Biochemist: The target is a sporulation protein, with this sequence: MEKWTEKPSDTQPHDLILEGRSKLTVTGVRRVIRCEPDGAAIETSRGILNLVGAELSVTALDLDLGEARLAGRIDALEYTEKRTPGGFLRRLAR

The starting binder is: GYYIIVSTLSIVDENGNPLTAYNVEVWDEDDDLVMQAVLMFDKDGNQLKLSYGYSPDASEEKKAEAKEVLKEYIREQGWDDFLKYLN

A model of the two together, with the target as the first chain:
């Protein structure tokens, strides 16, 4: 039986550059989950970046390069671990 | 088959003016994300820009198929100007 071959780990660098609590550059972006004026969630190579703030918006986005820039008042930043949302429940729904 | 989920994002232009943006995700029949595209319109409703990316876990075959599904969705909406970004 042929052994399962793992692809090289996706370790795209993730950097977070916060300027003046009003401009945020994010690299290593895999997916933009949501961006609303009071909160945003961005899946990165190092987990989900959660933002709390006001007047939050995306000002530049390149998902092929994995880059995002956000503006607004940033009150908090928090990382959470990626979950497989709906994976278990989606399988039961099939 | 594939299915599409659409949501909106808060996006602004270079001058800080709000833009309409649709976050369009293409999922496979196993409920795994294959690609995400963000379709951006200017303040006047013109088709401005599209940015997209693929799940790193998706096969090249699934990526190609999902891209065609996304193109079909775009055509169905009458948003053909975005197709130039999906060559």
């Amino acid at each position: 039986m042929e052994k399962w071959t793992e692809k090289p780990s996706d370790t795209q660098p993730h950097d977070l550059i916060l300027e003046g609590r009003s401009k945020l550059t994010v690299t290593g972006v895999r997916r933009v989950i949501r961006c609303e004026p009071d909160g945003a969630a961005i899946e990165t190579s190092r987990g989900i970046l959660n933002l709390v703030g006001a007047e939050l918006s995306v000002t530049a986005l390149d998902l092929d390069l994995g880059e995002a820039r956000l503006a607004g008042r940033i009150d908090a930043l928090e990382y959470t671990e990626k979950r497989t949302p709906g994976g278990f429940l989606r399988r039961l729904a099939r | 088959g594939y299915y599409i989920i659409v949501s909106t994002l808060s996006i602004v232009d270079e001058n800080g003016n709000p833009l309409t943006a649709y976050n369009v995700e293409v999922w496979d029949e196993d409920d795994d994300l294959v690609m995400q595209a963000v379709l951006m319109f200017d303040k006047d409703g013109n088709q401005l820009k599209l940015s997209y990316g693929y799940s790193p876990d998706a096969s090249e075959e699934k990526k190609a198929e999902a891209k065609e599904v996304l193109k079909e969705y775009i055509r169905e909406q009458g948003w053909d100007d975005f197709l130039k970004y999906l060559n």

Structural biologist: Every structure and binding effect we discuss is computed, not measured.

Biochemist: How does the binder edit V12N alter recognition of the target?

Structural biologist: Predicted recognition worsens. V12, in a binder loop, rests against target S57 and T59. Asparagine keeps the backbone hydrogen bond to target V58 but trades that packing for a hydrogen bond to S57. Elsewhere, binder Y52 loses its backbone bond to target D64. The new polar contact apparently fails to cover the losses, so the starting design stays.

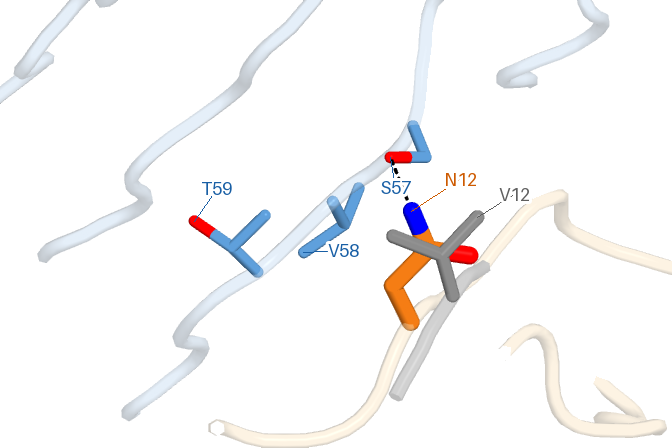
V12N beside target S57, V58 and T59, with the old side chain gray, the new one orange and target residues blue. In every panel, a dashed line is a polar contact in that particular model; a bond that most other predictions lack is treated as absent in the text.

Biochemist: Would S10H with E25W be a gain or a loss for binding?

Structural biologist: A large predicted loss. Binder loop residue S10 hydrogen-bonds to the backbone of target C35 and V58, while E25, on the binder's second strand, forms a salt bridge with target R31. The variant cannot be placed reliably. Histidine may crowd the loop, and tryptophan cannot supply the negative charge, so either could be responsible.

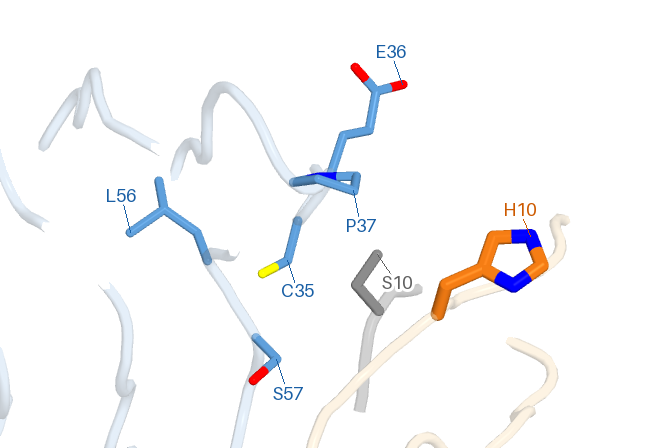
S10H, overlaid on the earlier design's pose, near target C35, E36, P37, L56 and S57.

Biochemist: What do you predict for target engagement with L9W and Y52D?

Structural biologist: Probably weaker engagement. The binder's loop residue L9 lies against target V32 and R34, and its fourth-strand Y52 pairs with the backbone of target D64. With both changed, the binding mode is uncertain. Tryptophan may be too bulky for leucine's place, but I cannot separate that from the aspartate's effect.

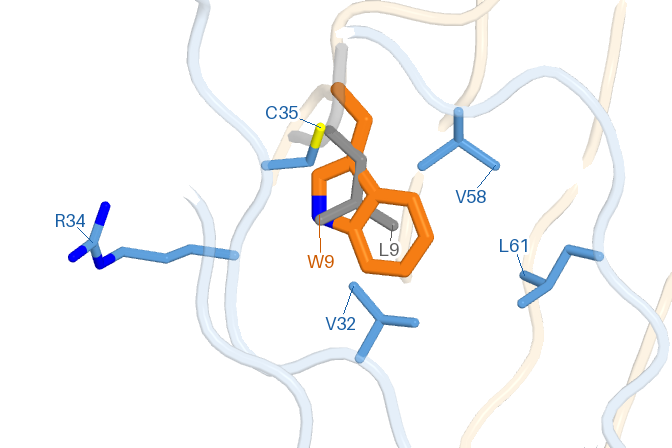
L9W among target V32, R34, C35, V58 and L61.

Biochemist: What does I11M do to recognition?

Structural biologist: It improves greatly in the prediction, making this the best design so far. At this binder loop position, isoleucine and methionine both contact target V58, so the contacts don't explain the gain. A flexible, unbranched side chain may simply fit that hydrophobic surface better.

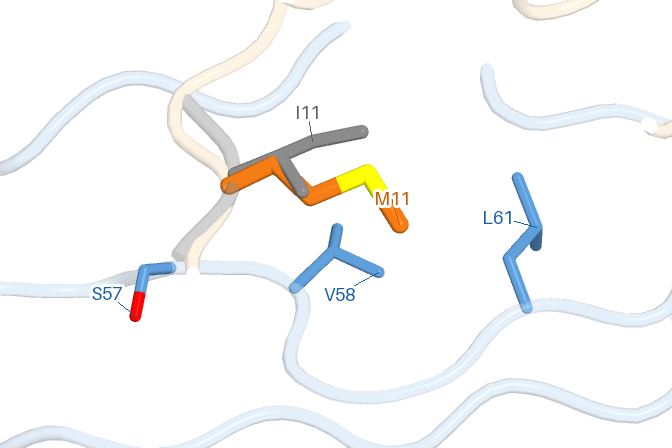
I11M next to target S57, V58 and L61.

Biochemist: With M11 carried forward, is Y2W a gain or a loss?

Structural biologist: A computed loss. Neither ring holds a consistent contact with the target from this spot on the binder's first strand. Binder W27 does lose its packing against target R31, which suggests an indirect effect.

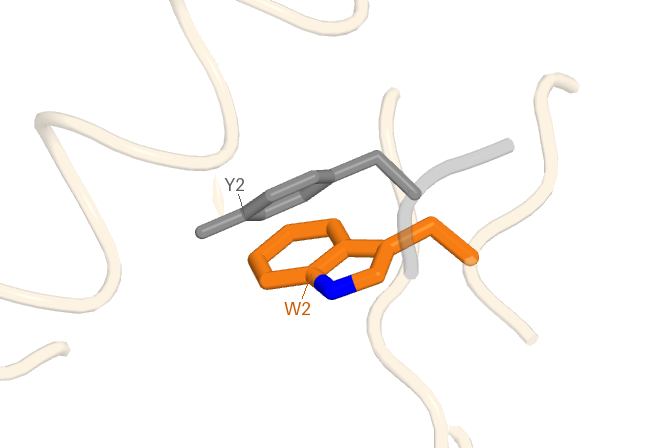
Y2W, with no target residue near enough to be drawn.

Biochemist: How should S51D with Y52F affect engagement?

Structural biologist: Stronger engagement is predicted, and both edits join the best design so far. On the binder's fourth strand, D51 keeps serine's hydrogen bond to the backbone of target L63 and adds packing against L61, D62 and L63. Binder residue 52 only grazes target L63 and D64, before and after.

The added packing may outweigh both the like charge of nearby target D62 and a lost contact between binder P56 and target R30, though neither edit is tested alone.

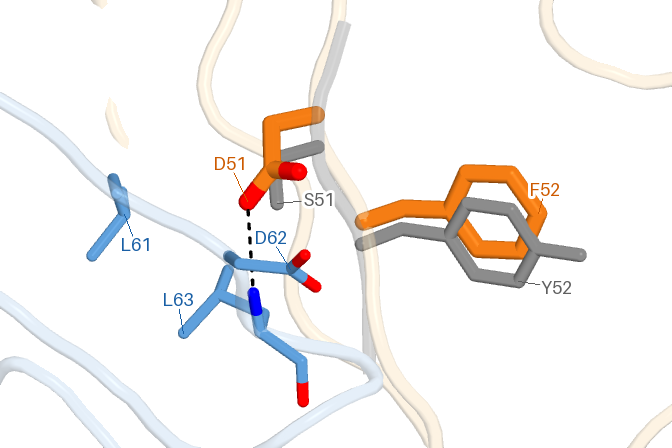
S51D and Y52F alongside target L61, D62 and L63.

Biochemist: How does recognition respond to L9W with W27Y?

Structural biologist: It is predicted to worsen sharply. Binder L9 sits against target V32, R34 and C35, and W27, on the binder's second strand, against target R31. No dependable arrangement emerges for the variant. Both rounds with tryptophan at position 9 fare worse, which hints at crowding, but each includes another edit.

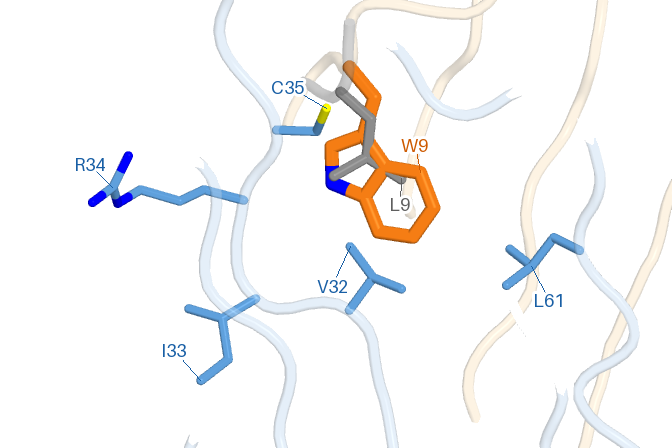
L9W with target V32, I33, R34, C35 and L61.

Biochemist: Would binding gain or lose from N23E and L33R?

Structural biologist: It would lose heavily, by the prediction. The binder's second-strand N23 hydrogen-bonds to the backbone of target V32, and its loop residue L33 leans on target R31. The new contacts are too uncertain to read. Glutamate lacks asparagine's hydrogen-bond donor, and arginine would bring positive charge toward R31, so either might hurt.

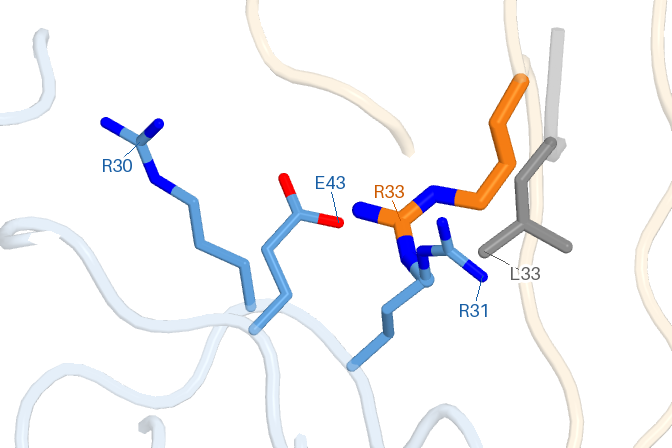
L33R near target R30, R31 and E43.

Biochemist: What is your forecast for N23V with D30E?

Structural biologist: Probably weaker engagement. Valine's side chain cannot make binder N23's hydrogen bond and only brushes target V32. Binder loop position 30 has no lasting target contact with either acid. The missing bond seems the likelier cause, and a new contact between binder L9 and target V58 does not rescue the design.

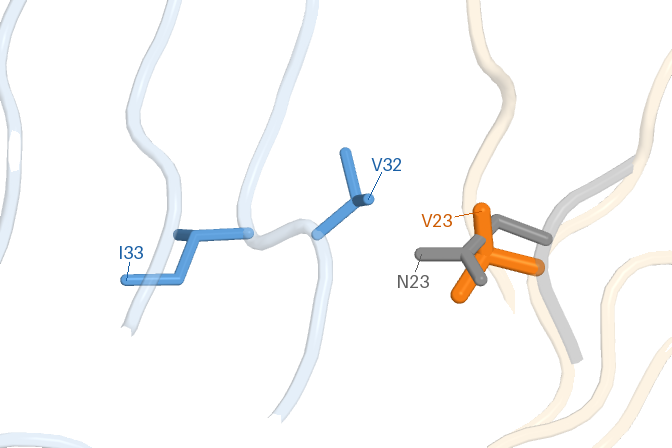
N23V beside target V32 and I33.

Biochemist: How do D30E and V38W together alter recognition?

Structural biologist: Modelled recognition becomes far worse. V38, on the binder's third strand, packs against target L61, whereas binder D30 has no regular partner on the target. The variant finds no convincing placement. I suspect tryptophan overfills a space suited to valine, though the pairing leaves that unproven.

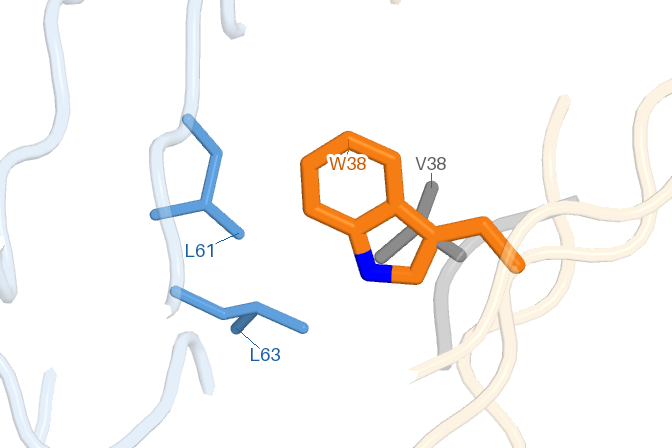
V38W next to target L61 and L63.

Biochemist: Is D51H a gain or a loss?

Structural biologist: A large loss in predicted binding. Binder D51 fits against target L61, D62 and L63 and bonds to the L63 backbone, while histidine merely skims L61. Binder S10 also loses contact with target E36, and binder N23 its bond to target V32. Removing the like-charge pairing might look attractive, but a compact hydrogen-bonding group seems to matter more here.

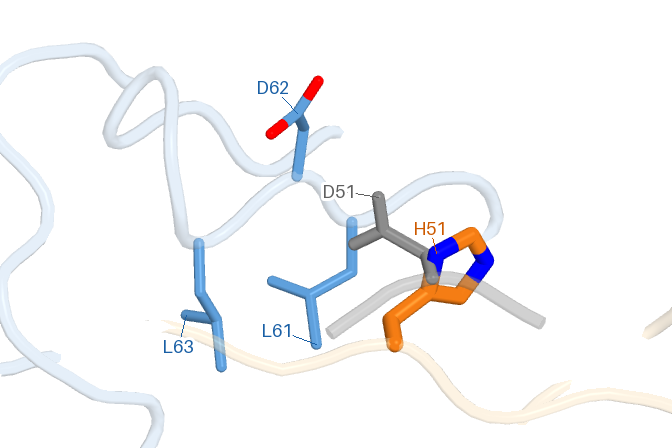
D51H alongside target L61, D62 and L63.

Biochemist: What follows for engagement from S10N with L33F?

Structural biologist: It is expected to strengthen, and both loop edits enter the best design so far. Binder N10 keeps serine's bonds to the backbone of target C35, L56 and V58 and its packing against C35 and S57, though not E36. Binder F33 meets target R31, as leucine does. An aromatic face can interact favorably with arginine's charged group, but the contacts don't establish which edit helps.

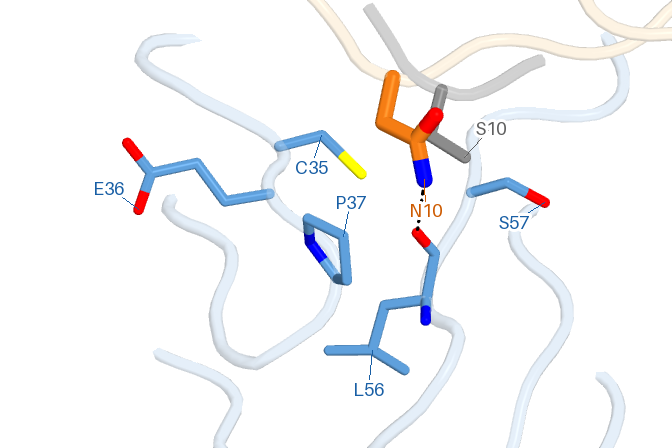
S10N among target C35, E36, P37, L56 and S57.

Biochemist: Does E76V alter recognition?

Structural biologist: Predicted recognition is essentially unchanged, so E76 stays. This glutamate on the binder's helix forms a salt bridge with target R94, and valine makes no persistent contact. The bridge appears dispensable, perhaps because pairing the charges barely repays the cost of removing their water.

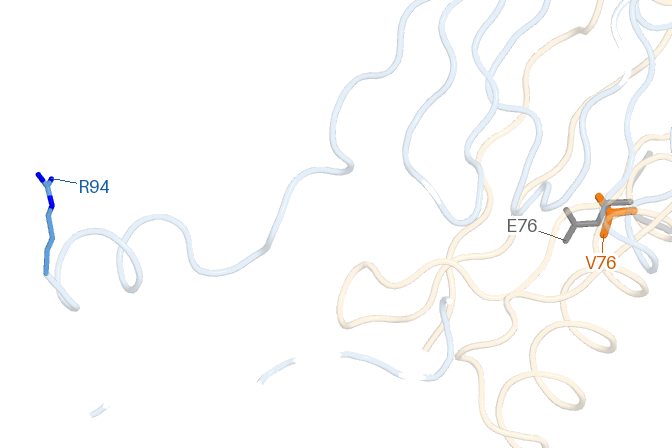
E76V near target R94.

Biochemist: Would P56E with Y73W be a gain or a loss?

Structural biologist: Neither, as computed, and they are not kept. Binder loop residue P56 touches target R30. Glutamate makes a salt bridge there, plus packing and hydrogen bonds with target T11. On the binder's helix, W73 loses tyrosine's faint contact with target L92 and R94. The edits could offset each other, or the extra polar contacts may be worth little.

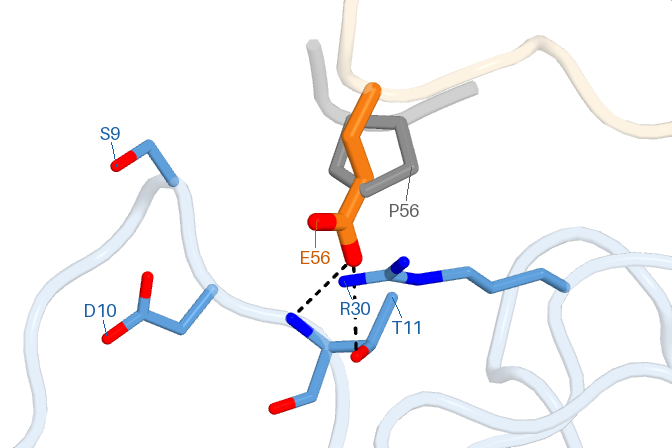
P56E with target S9, D10, T11 and R30.

Biochemist: Predict the consequence of L9V with N10M.

Structural biologist: Probably weaker engagement. The shorter binder V9 contacts target V58 instead of V32 and R34. Binder M10 retains the backbone bonds to target C35 and V58 and reaches E36 and P37, but drops the bond to L56. Binder V12 also loses touch with target S57. Giving up leucine's reach is a plausible cause, though both edits rearrange this loop's contacts.

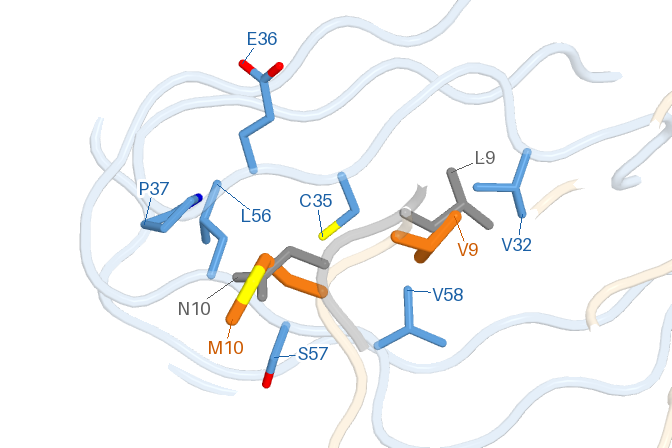
L9V and N10M near target V32, C35, E36, P37, L56, S57 and V58.

Biochemist: What happens to recognition with Y3V and V12A?

Structural biologist: It stays about the same in the prediction, so neither is adopted. Binder A12 gives up packing against target S57 and T59 but keeps the backbone bond to V58. On the binder's first strand, position 3 still contacts target R91, while binder I4 and I5 gain contacts with target R94 and R91, respectively. Those may compensate for the smaller side chains.

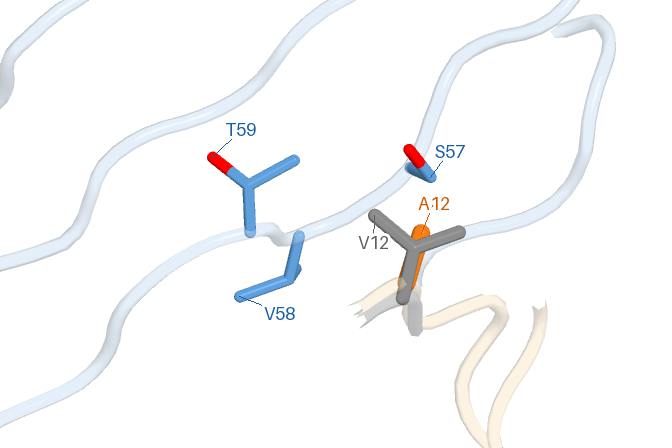
V12A beside target S57, V58 and T59.

Biochemist: Do E25D and F33L add up to a gain or a loss?

Structural biologist: A predicted loss. Binder E25 both packs against target R31 and forms a salt bridge with it, whereas aspartate, a carbon shorter, hardly reaches it. Binder L33 still contacts R31, without the aromatic ring. The acid's reach probably matters, but undoing the phenylalanine may contribute too.

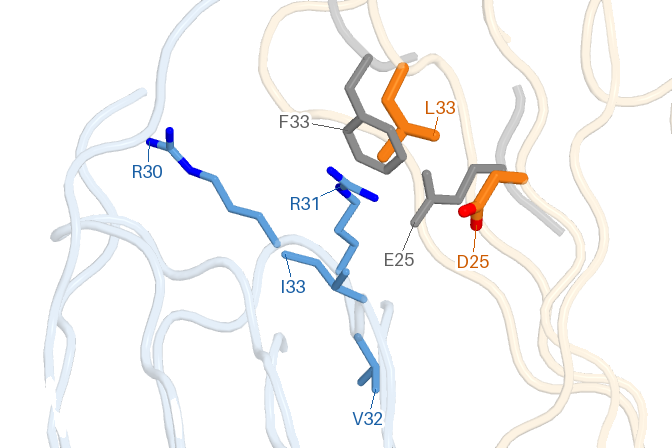
E25D and F33L around target R30, R31, V32 and I33.

Biochemist: What should N10V do to engagement?

Structural biologist: Probably no real change, so N10 remains. Valine preserves the binder's backbone bonds to target C35 and V58, loses the bond to L56, and adds packing against E36 and P37. That suggests the L56 bond is replaceable, and points more toward L9V in the round that pairs it with N10M.

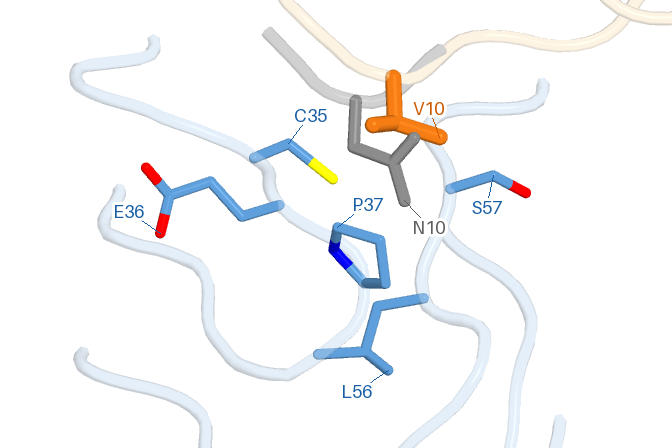
N10V among target C35, E36, P37, L56 and S57.

Biochemist: How does I4L alter recognition?

Structural biologist: Computed recognition is about the same, and the edit is not kept. I4, on the binder's first strand, only lightly touches target R90, R91, L92 and R94. Leucine packs against L92 and R94 and gains a backbone bond to L92. The contacts don't explain why this closer association brings no benefit.

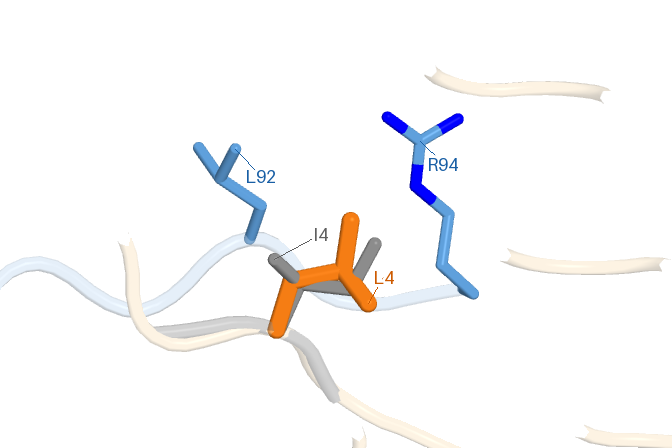
I4L next to target L92 and R94.

Biochemist: Which design is best overall?

Structural biologist: The one carrying S10N, I11M, L33F, S51D and Y52F. It is predicted to bind far better than the start, with a confidently modelled interface. Its sequence is: GYYIIVSTLNMVDENGNPLTAYNVEVWDEDDDFVMQAVLMFDKDGNQLKLDFGYSPDASEEKKAEAKEVLKEYIREQGWDDFLKYLN

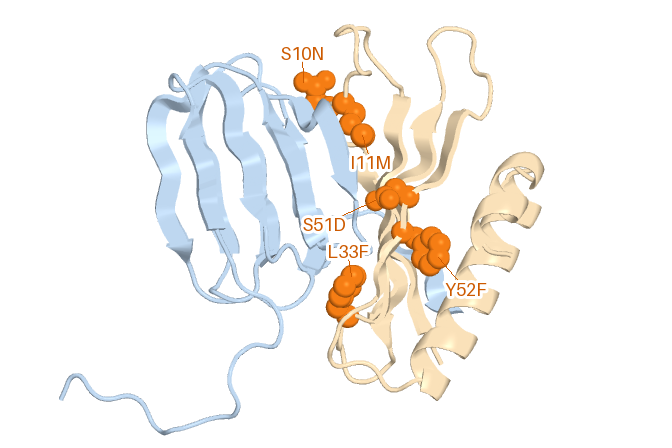
The whole final complex, with the target pale blue, the binder pale orange and side chains that differ from the start as orange spheres.

Biochemist: So what does this target want from a binder?

Structural biologist: The predictions favor a binder loop at positions 9 to 12 whose backbone bonds to target C35 and V58. Methionine at 11, against V58, is the clearest single gain. They favor leucine at 9, accept asparagine or valine at 10, and prefer valine to asparagine at 12.

Around target R31 and V32, they favor the binder's combination of a long acid at 25, aromatic rings at 27 and 33, and a hydrogen-bonding asparagine at 23. Against target L61 to L63, they favor a small hydrophobic residue at binder position 38 and a compact polar one, such as aspartate, at 51.

They disfavor histidine at binder position 51 and tryptophan at 2. From paired edits only, they also warn against tryptophan at 9, 25 or 38, histidine at 10, and positive charge facing target R31. Extra contacts with target T11, L92 or R94 bring no clear predicted gain.